# Reading an antibody interface with a TusA family protein

The starting design is an antibody Fv set against a TusA family sulfurtransferase from Thiomicrorhabdus indica.

Target: MELEQLENQCQEHLNALGLKCPMPVIKLQQTARKLEKNAIISIDFDDPAGAKDIANWAKVNKHQIESLIDLEKGQRIYMSVLANKVTK

Starting design: VH: EVQLVESGGGLIQPGGSLRLSCSASEFTVGDYYMTWVRQAPGKGLEWVSIIFLSGTAYYADSVKGRFSISRDDSRNTLYLQMNSLRAEDTAVYYCARIIFTLTDYGLTSRLDIWGQGTMVTVSS VL: QSALTQPPSASGSPGQSVTISCTGTRSDGGRYNIGSWYQQHPGKAPKLIISEVNKRASGVPARFSGSKSGNRASLTVSGLQTEDEADYYCSSYDVDTQSEVFGTGTKVTVL

In silico complex, binder last:
Amino acid sequence: MELEQLENQCQEHLNALGLKCPMPVIKLQQTARKLEKNAIISIDFDDPAGAKDIANWAKVNKHQIESLIDLEKGQRIYMSVLANKVTK
Amino acid sequence: EVQLVESGGGLIQPGGSLRLSCSASEFTVGDYYMTWVRQAPGKGLEWVSIIFLSGTAYYADSVKGRFSISRDDSRNTLYLQMNSLRAEDTAVYYCARIIFTLTDYGLTSRLDIWGQGTMVTVSS
Amino acid sequence: QSALTQPPSASGSPGQSVTISCTGTRSDGGRYNIGSWYQQHPGKAPKLIISEVNKRASGVPARFSGSKSGNRASLTVSGLQTEDEADYYCSSYDVDTQSEVFGTGTKVTVL
Repeated sequence: MELEQLENQCQEHLNALGLKCPMPVIKLQQTARKLEKNAIISIDFDDPAGAKDIANWAKVNKHQIESLIDLEKGQRIYMSVLANKVTK
Repeated sequence: EVQLVESGGGLIQPGGSLRLSCSASEFTVGDYYMTWVRQAPGKGLEWVSIIFLSGTAYYADSVKGRFSISRDDSRNTLYLQMNSLRAEDTAVYYCARIIFTLTDYGLTSRLDIWGQGTMVTVSS
Repeated sequence: QSALTQPPSASGSPGQSVTISCTGTRSDGGRYNIGSWYQQHPGKAPKLIISEVNKRASGVPARFSGSKSGNRASLTVSGLQTEDEADYYCSSYDVDTQSEVFGTGTKVTVL
């Protein structure tokens, strides 16, 4: 999906600049749980470990990372929420 | 049942090495932040190490450079490799699952599942 | 940073209430929270009893309650019973060091 489409469709923007892991993941987790399948969410973060922590969290929870963008300070990830799993 | 079981403890001489295992039942270790906590005989709880979903690990200053936390997702098992063991490392070692929640009070943590512990004794 | 401070002991007769304090050594009241309490009987693993400052874990009796005022967290055991005799630990996560910090522990004795 193109960046302009991601920006236009993004339902929630999270600001985690200045926050250390696991804070970016926890903010994403709590917000994503309130969103419908395929909703677009973004987060800004600057912890050097943040991208990897978010990527692994997204993989575990079946969320699709759509884009990773370098900012002047930190990075932004756009992701598509895939419906929350029901555990068996 | 949701369960953690530690193993690999024992008696070892100073300078020795030991690897602890923590097997999980009914949940996947790689889906969670996992931690090791130890308790010396008659003493309180002391945090040892945490492993993040990314595999990034952090350690207490007392064990940094000597201990290594890892996991094997195919075996659903968490490990603690302990090298250059010292007498002060003598303790019961617990593995635990750690959950984070952001509340109105800020970030909170809870260790919601604990193993029963494995005893490590470092003595000549 | 060192451990969270708790009184070494507390006691009460059956049916009374005991309150255990837990304070941090960090300077500010920022995002650092003392939000969890654990009960440990002799020879057993610790068991989570309170999380998120005041939420009882599943299966924990209603006589256990948690609260917070400023940088002080408190655990109250009301209607004290003999099985409540145990060690109690508070804890908090320190994101600056990426570590769980435990309290010094309080031995509760039921008289």

Binder residues are marked HC (heavy chain) or LC (light chain), and unmarked residues are the target's. Numbering runs sequentially along each chain, without an antibody numbering scheme. All structures and outcomes here are computed, so real binding may differ.

HC Y33, HC F52, HC F100 and HC L107 gather around P22, in a target loop, while LC Q98 hydrogen-bonds to the C21 backbone. CDR-H3 also covers the helical M23 and I26. Nearby, HC L53 lies against W57 and HC D31 against V60. Each mutant is compared with the baseline, the best design so far.

## The P22 patch and neighbouring helices

Suppose someone swaps in HC F52Y + HC L107I + LC V95S. Is that an upgrade for binding?

Prediction: No, a downgrade. HC Y52 adds a hydrogen bond to the C21 backbone, but HC I107 keeps only M23, losing P22 and I26, and the already faint touch of LC 95 shrinks. Lost nonpolar packing may outweigh the new bond.

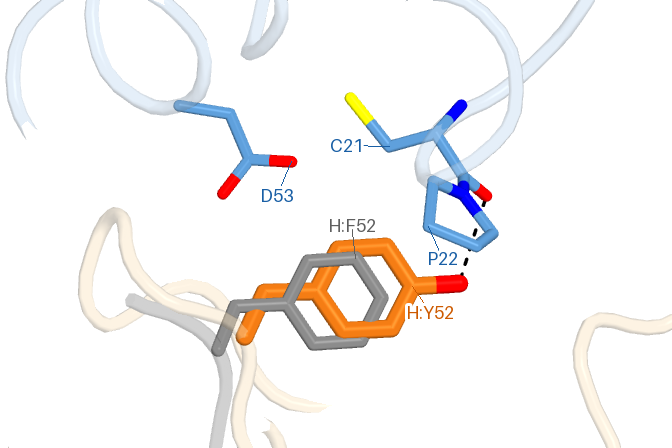
HC F52Y beside C21, P22 and D53, with the old side chain gray, the new one orange and target residues blue. In every panel, a dashed line is a polar contact in that particular model; only those that persist from model to model count as bonds in the text.

If HC Y33I + HC L53G + HC L102D are made, does binding suffer?

Prediction: Yes, badly, and no reliable pose emerges. The edits remove a hydroxyl that bonds to D53, strip away the side chain on W57, and put a charge where leucine covered M23. Any could be costly.

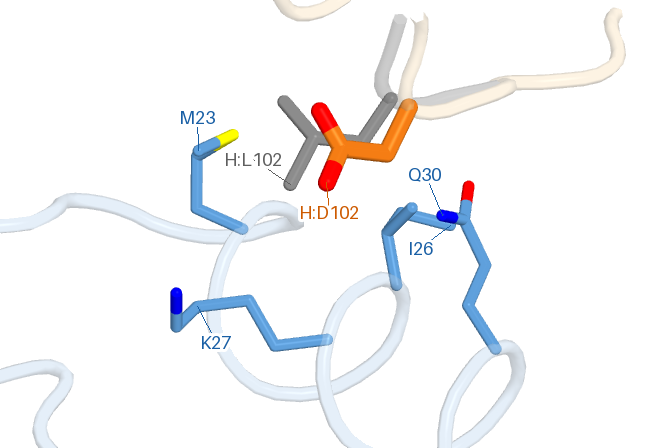
HC L102D laid onto the earlier pose, near M23, I26, K27 and Q30.

Would HC Y33K + HC F52W + HC L107I strengthen the grip on the target?

Prediction: No, it weakens greatly, leaving the placement uncertain. All three original side chains rest on P22. Proline's ring suits flat aromatic neighbours, and adding charge and bulk here plausibly spoils the fit.

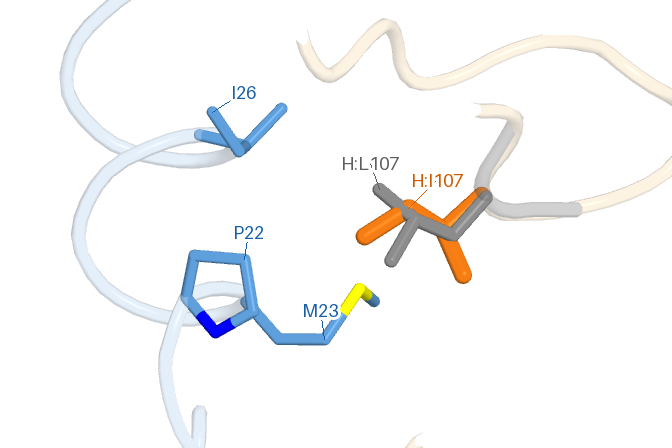
HC L107I laid onto the earlier pose, near P22, M23 and I26.

In what direction, if any, would HC D31G + HC F100M + HC L107I move binding?

Prediction: Sharply downward, with no dependable pose. Glycine removes the side chain that met V60, and the other edits reshape two residues covering P22 and I26. Staying hydrophobic may not be enough there.

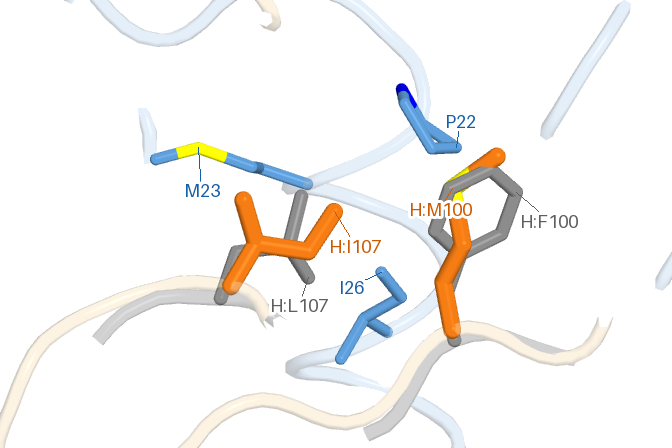
HC L107I and HC F100M with P22, M23 and I26.

Say the design takes on HC L53V + HC Y58V + HC L107Q. Is that an upgrade?

Prediction: No, binding drops. The shorter HC V53 only grazes W57, and polar HC Q107 holds M23 but loses P22 and I26. HC 58 has no lasting contact either way. Thinner hydrophobic cover is a likely cause.

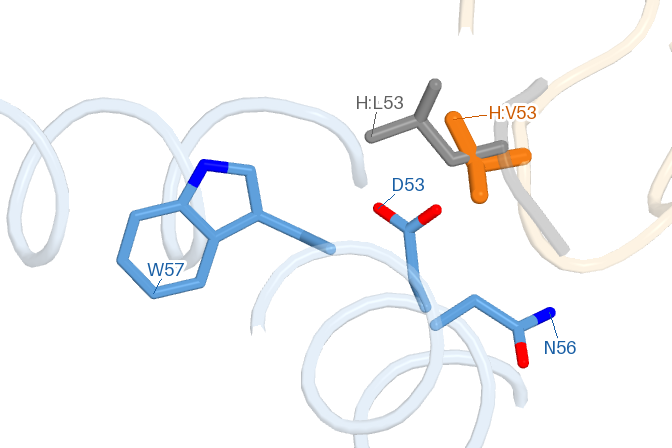
HC L53V with D53, N56 and W57.

With HC L53W + HC F100L + HC L102M in place, does binding suffer?

Prediction: Yes, severely, and the model cannot settle on a pose. Tryptophan may be too bulky beside W57, but the residues on P22, I26 and M23 change too, so the blame is unclear.

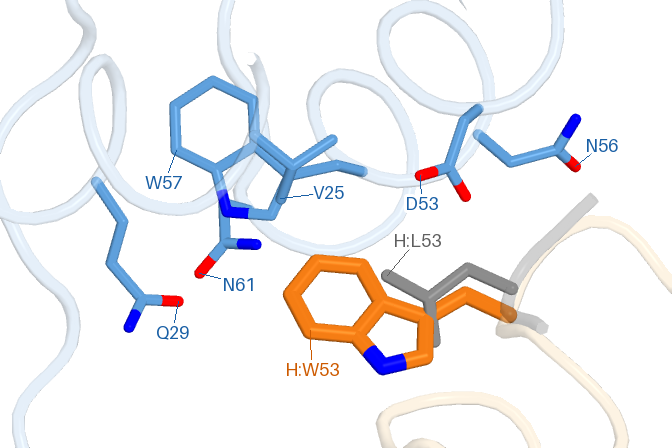
HC L53W laid onto the earlier pose, among V25, Q29, D53, N56, W57 and N61.

## CDR-H2 and its surroundings

Would HC Y32D + HC T56S + HC L111F strengthen the grip?

Prediction: Yes, it strengthens, and this mutant becomes the baseline. None of the original residues has a steady target contact, and afterwards only HC S56 brushes A49. However, HC L53 gains backbone hydrogen bonds to D53 and N56, and HC Y33 packs against D53, suggesting an indirect adjustment of the loops.

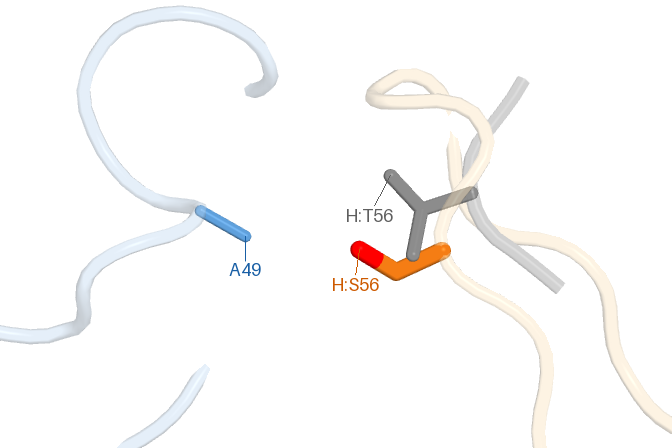
HC T56S beside A49.

Which way, if any, would HC L53H + HC T101L + LC Q98M move binding?

Prediction: Steeply downward, without a trustworthy pose. Methionine cannot reproduce glutamine's hydrogen bond to the C21 backbone, and histidine is a more polar neighbour for W57. HC T101 had only skimmed I26.

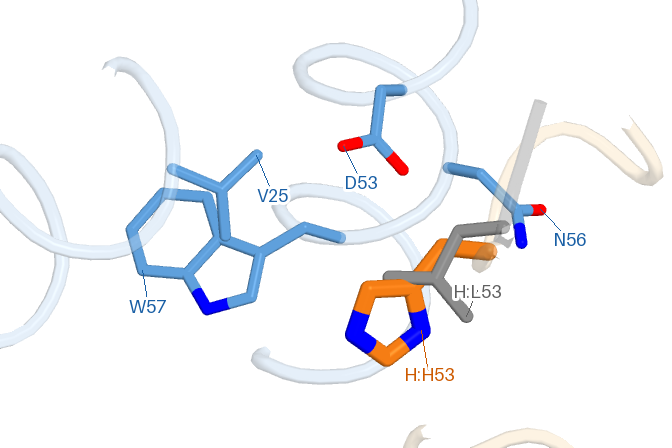
HC L53H with V25, D53, N56 and W57.

Suppose the edits are HC M34D + HC L53Y + LC D94G. Is that an upgrade?

Prediction: Yes, an upgrade, and all three carry forward. HC Y53 keeps the backbone bonds and spreads its packing from W57 to D53, N56 and V60. HC D31 trades V60 for Q29 and a salt bridge with R33, and the HC G30 backbone bonds to N61, although HC Y33 loses D53. The other two edited residues stay off the target, making tyrosine's broad face a plausible but unproven cause.

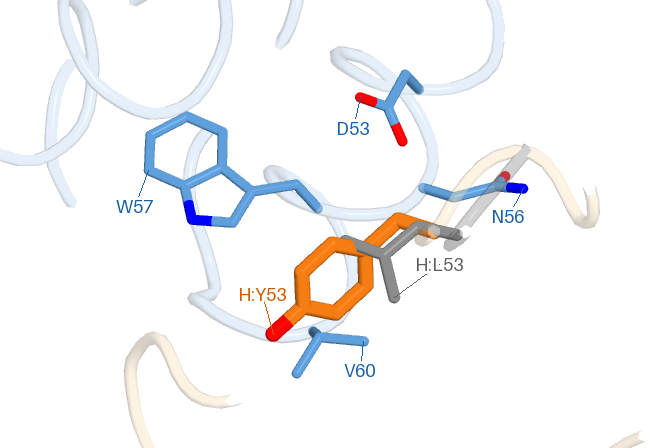
HC L53Y with D53, N56, W57 and V60.

## CDR-H3, CDR-L3 and the target loop

If HC G30S + HC F100L + HC L107T are made, does binding suffer?

Prediction: Yes, heavily. HC S30 loses the bond to N61, HC L100 keeps I26 but leaves P22, and HC T107 gives up I26 and hardly reaches M23. Light-chain contacts with K20 and P22 also vanish, as though the smaller side chains loosen this whole area.

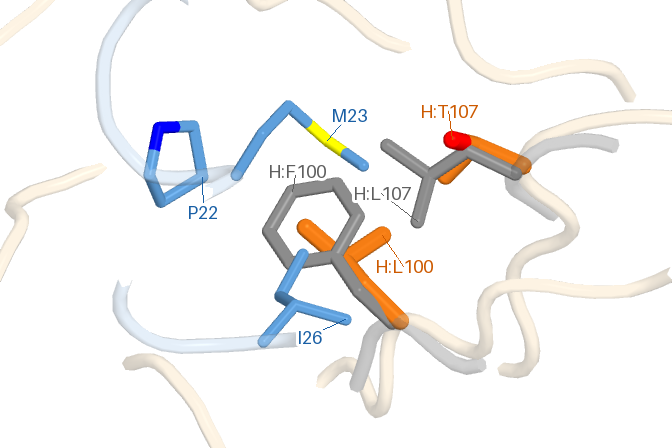
HC F100L and HC L107T with P22, M23 and I26.

Would HC F52H + LC G94D + LC V95I tighten the hold?

Prediction: No, it becomes much weaker. HC H52 retains C21 but loses P22. LC I95 picks up P22 and M23, yet LC Y93 comes off P22. LC D96 exchanges its backbone bond to K20 for a salt bridge, while LC D94 makes no steady contact. The gains apparently cannot replace the aromatic rings on proline.

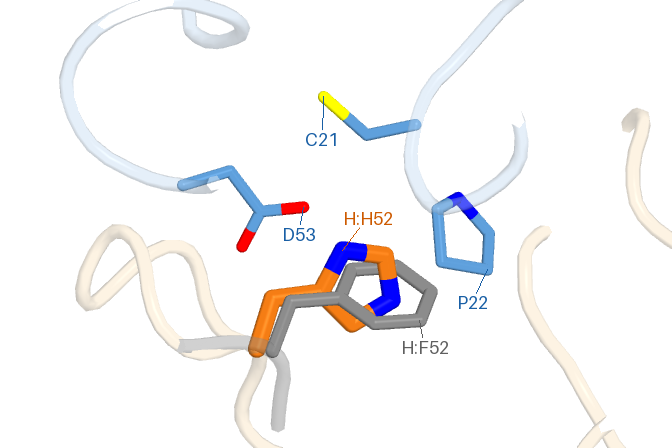
HC F52H with C21, P22 and D53.

In what direction would HC S54N + HC L102P + LC D96L move binding, if at all?

Prediction: Far downward, with no clear pose. All three original residues make backbone hydrogen bonds, to D53, Q30 and K20 respectively. Proline lacks an amide hydrogen and restricts the backbone, so it may distort CDR-H3.

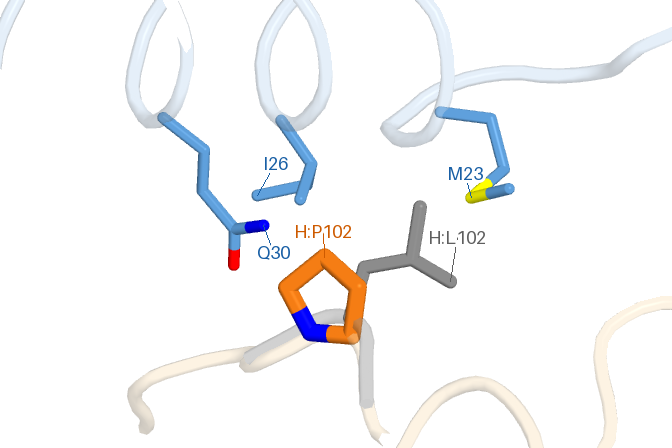
HC L102P laid onto the earlier pose, near M23, I26 and Q30.

Suppose someone tries HC T101L + HC L102A + LC Y93W. Is that an upgrade?

Prediction: No, a large downgrade. HC A102 rests against Q30 but loses both the hydrogen bond to it and the packing on M23. HC 101 still just grazes Q30 and LC W93 still covers P22, so the shortened leucine is the main suspect.

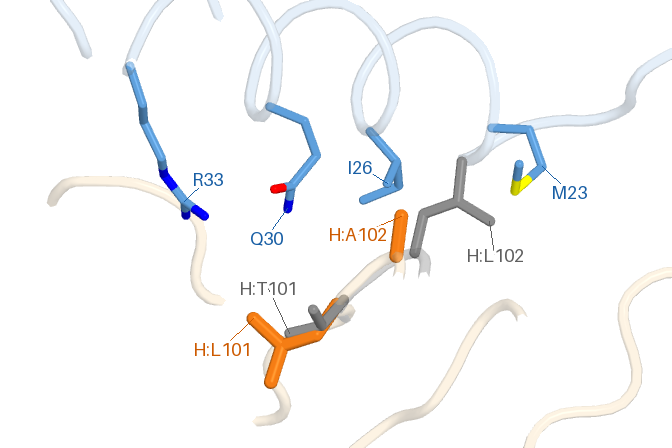
HC L102A and HC T101L with M23, I26, Q30 and R33.

## CDR-H1 and the interface rim

If HC V29Y + HC I98E + HC T108L are made, does binding suffer?

Prediction: No, it actually improves, and this mutant is the new baseline. None of these positions holds a steady target contact before or after, so the contacts leave the gain unexplained.

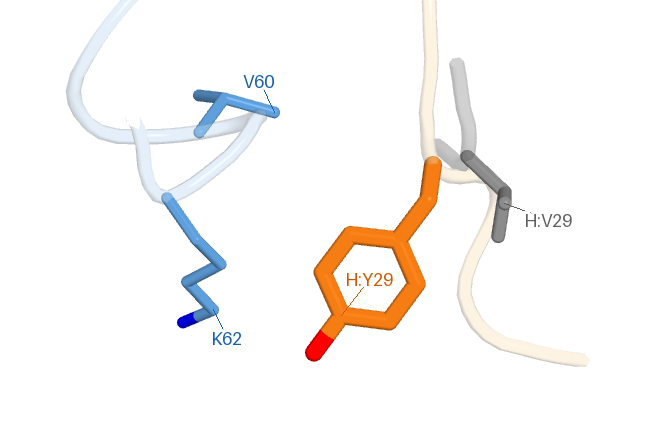
HC V29Y with V60 and K62.

Would HC Y29R + HC G30S + HC T101N strengthen the grip?

Prediction: No, it weakens. HC R29 only skims V60 and N61, and HC N101 only skims Q30 and R33. Serine at HC 30 again comes with loss of the N61 bond, which may depend on glycine's backbone freedom.

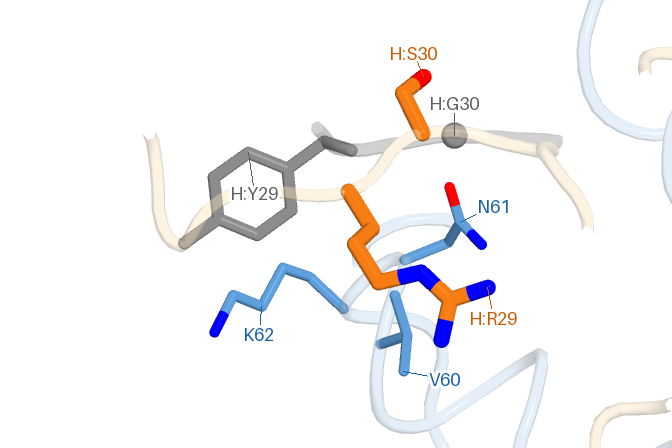
HC Y29R and HC G30S with V60, N61 and K62.

Which way, if any, would HC D31I + HC F52Y + LC S99R move binding?

Prediction: Strongly downward. HC I31 packs against V25, I26, Q29 and W57, but forfeits aspartate's hydrogen bonds to Q29 and W57 and its salt bridge with R33. HC Y52 adds C21 to its P22 contact, and LC R99 makes no steady contact. Extra packing seems a poor substitute for matched polar partners.

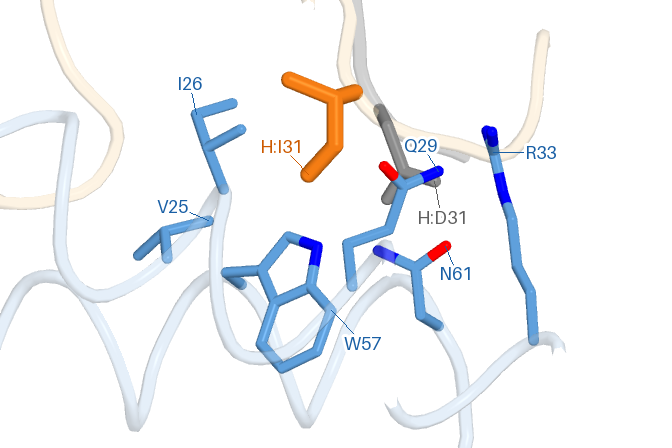
HC D31I among V25, I26, Q29, R33, W57 and N61.

Suppose someone swaps in HC G30E + HC F100G + LC Y93R. Is that an upgrade?

Prediction: No, a major downgrade, with no reliable pose. Two aromatic rings on P22 disappear, and a charged side chain replaces the glycine bonded to N61. Either change could unseat the binder.

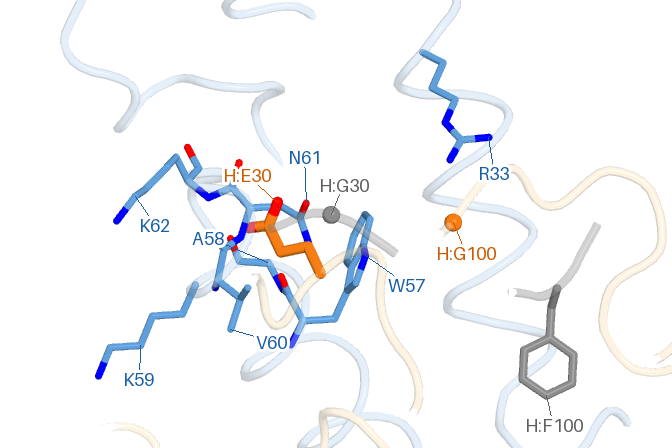
HC G30E and HC F100G laid onto the earlier pose, with R33 and target residues W57 through K62.

## What the target wants

The best design carries HC V29Y + HC Y32D + HC M34D + HC L53Y + HC T56S + HC I98E + HC T108L + HC L111F + LC D94G. It is predicted to bind far better than the start, with a confidently modelled interface.

Final design: VH: EVQLVESGGGLIQPGGSLRLSCSASEFTYGDDYDTWVRQAPGKGLEWVSIIFYSGSAYYADSVKGRFSISRDDSRNTLYLQMNSLRAEDTAVYYCAREIFTLTDYGLLSRFDIWGQGTMVTVSS VL: QSALTQPPSASGSPGQSVTISCTGTRSDGGRYNIGSWYQQHPGKAPKLIISEVNKRASGVPARFSGSKSGNRASLTVSGLQTEDEADYYCSSYGVDTQSEVFGTGTKVTVL

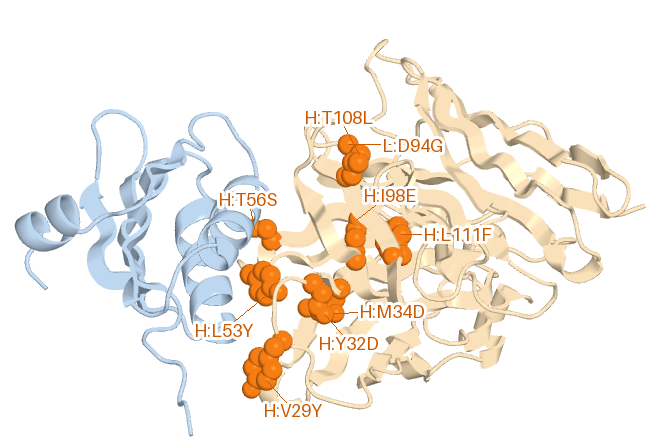
The whole final complex, with the target pale blue, the binder pale orange and side chains that differ from the start as orange spheres.

The predictions favor aromatic rings around P22, from HC Y33, HC F52, HC F100 and LC Y93, and leucines at HC 102 and HC 107 over M23 and its helix. At HC 53 they favor tyrosine across D53, N56 and W57; mutants with tryptophan, histidine or small residues there fare worse.

They also favor specific polar partners: HC D31 for Q29, R33 and W57, HC G30 for N61, HC S54 for D53, and LC D96 and LC Q98 for K20 and C21.

They argue against shrinking or charging the hydrophobic core, putting proline at HC 102, or trading the salt bridge for nonpolar bulk. Positions off the contact surface look worth exploring, though every edit here comes in a group, so no single edit's contribution is established.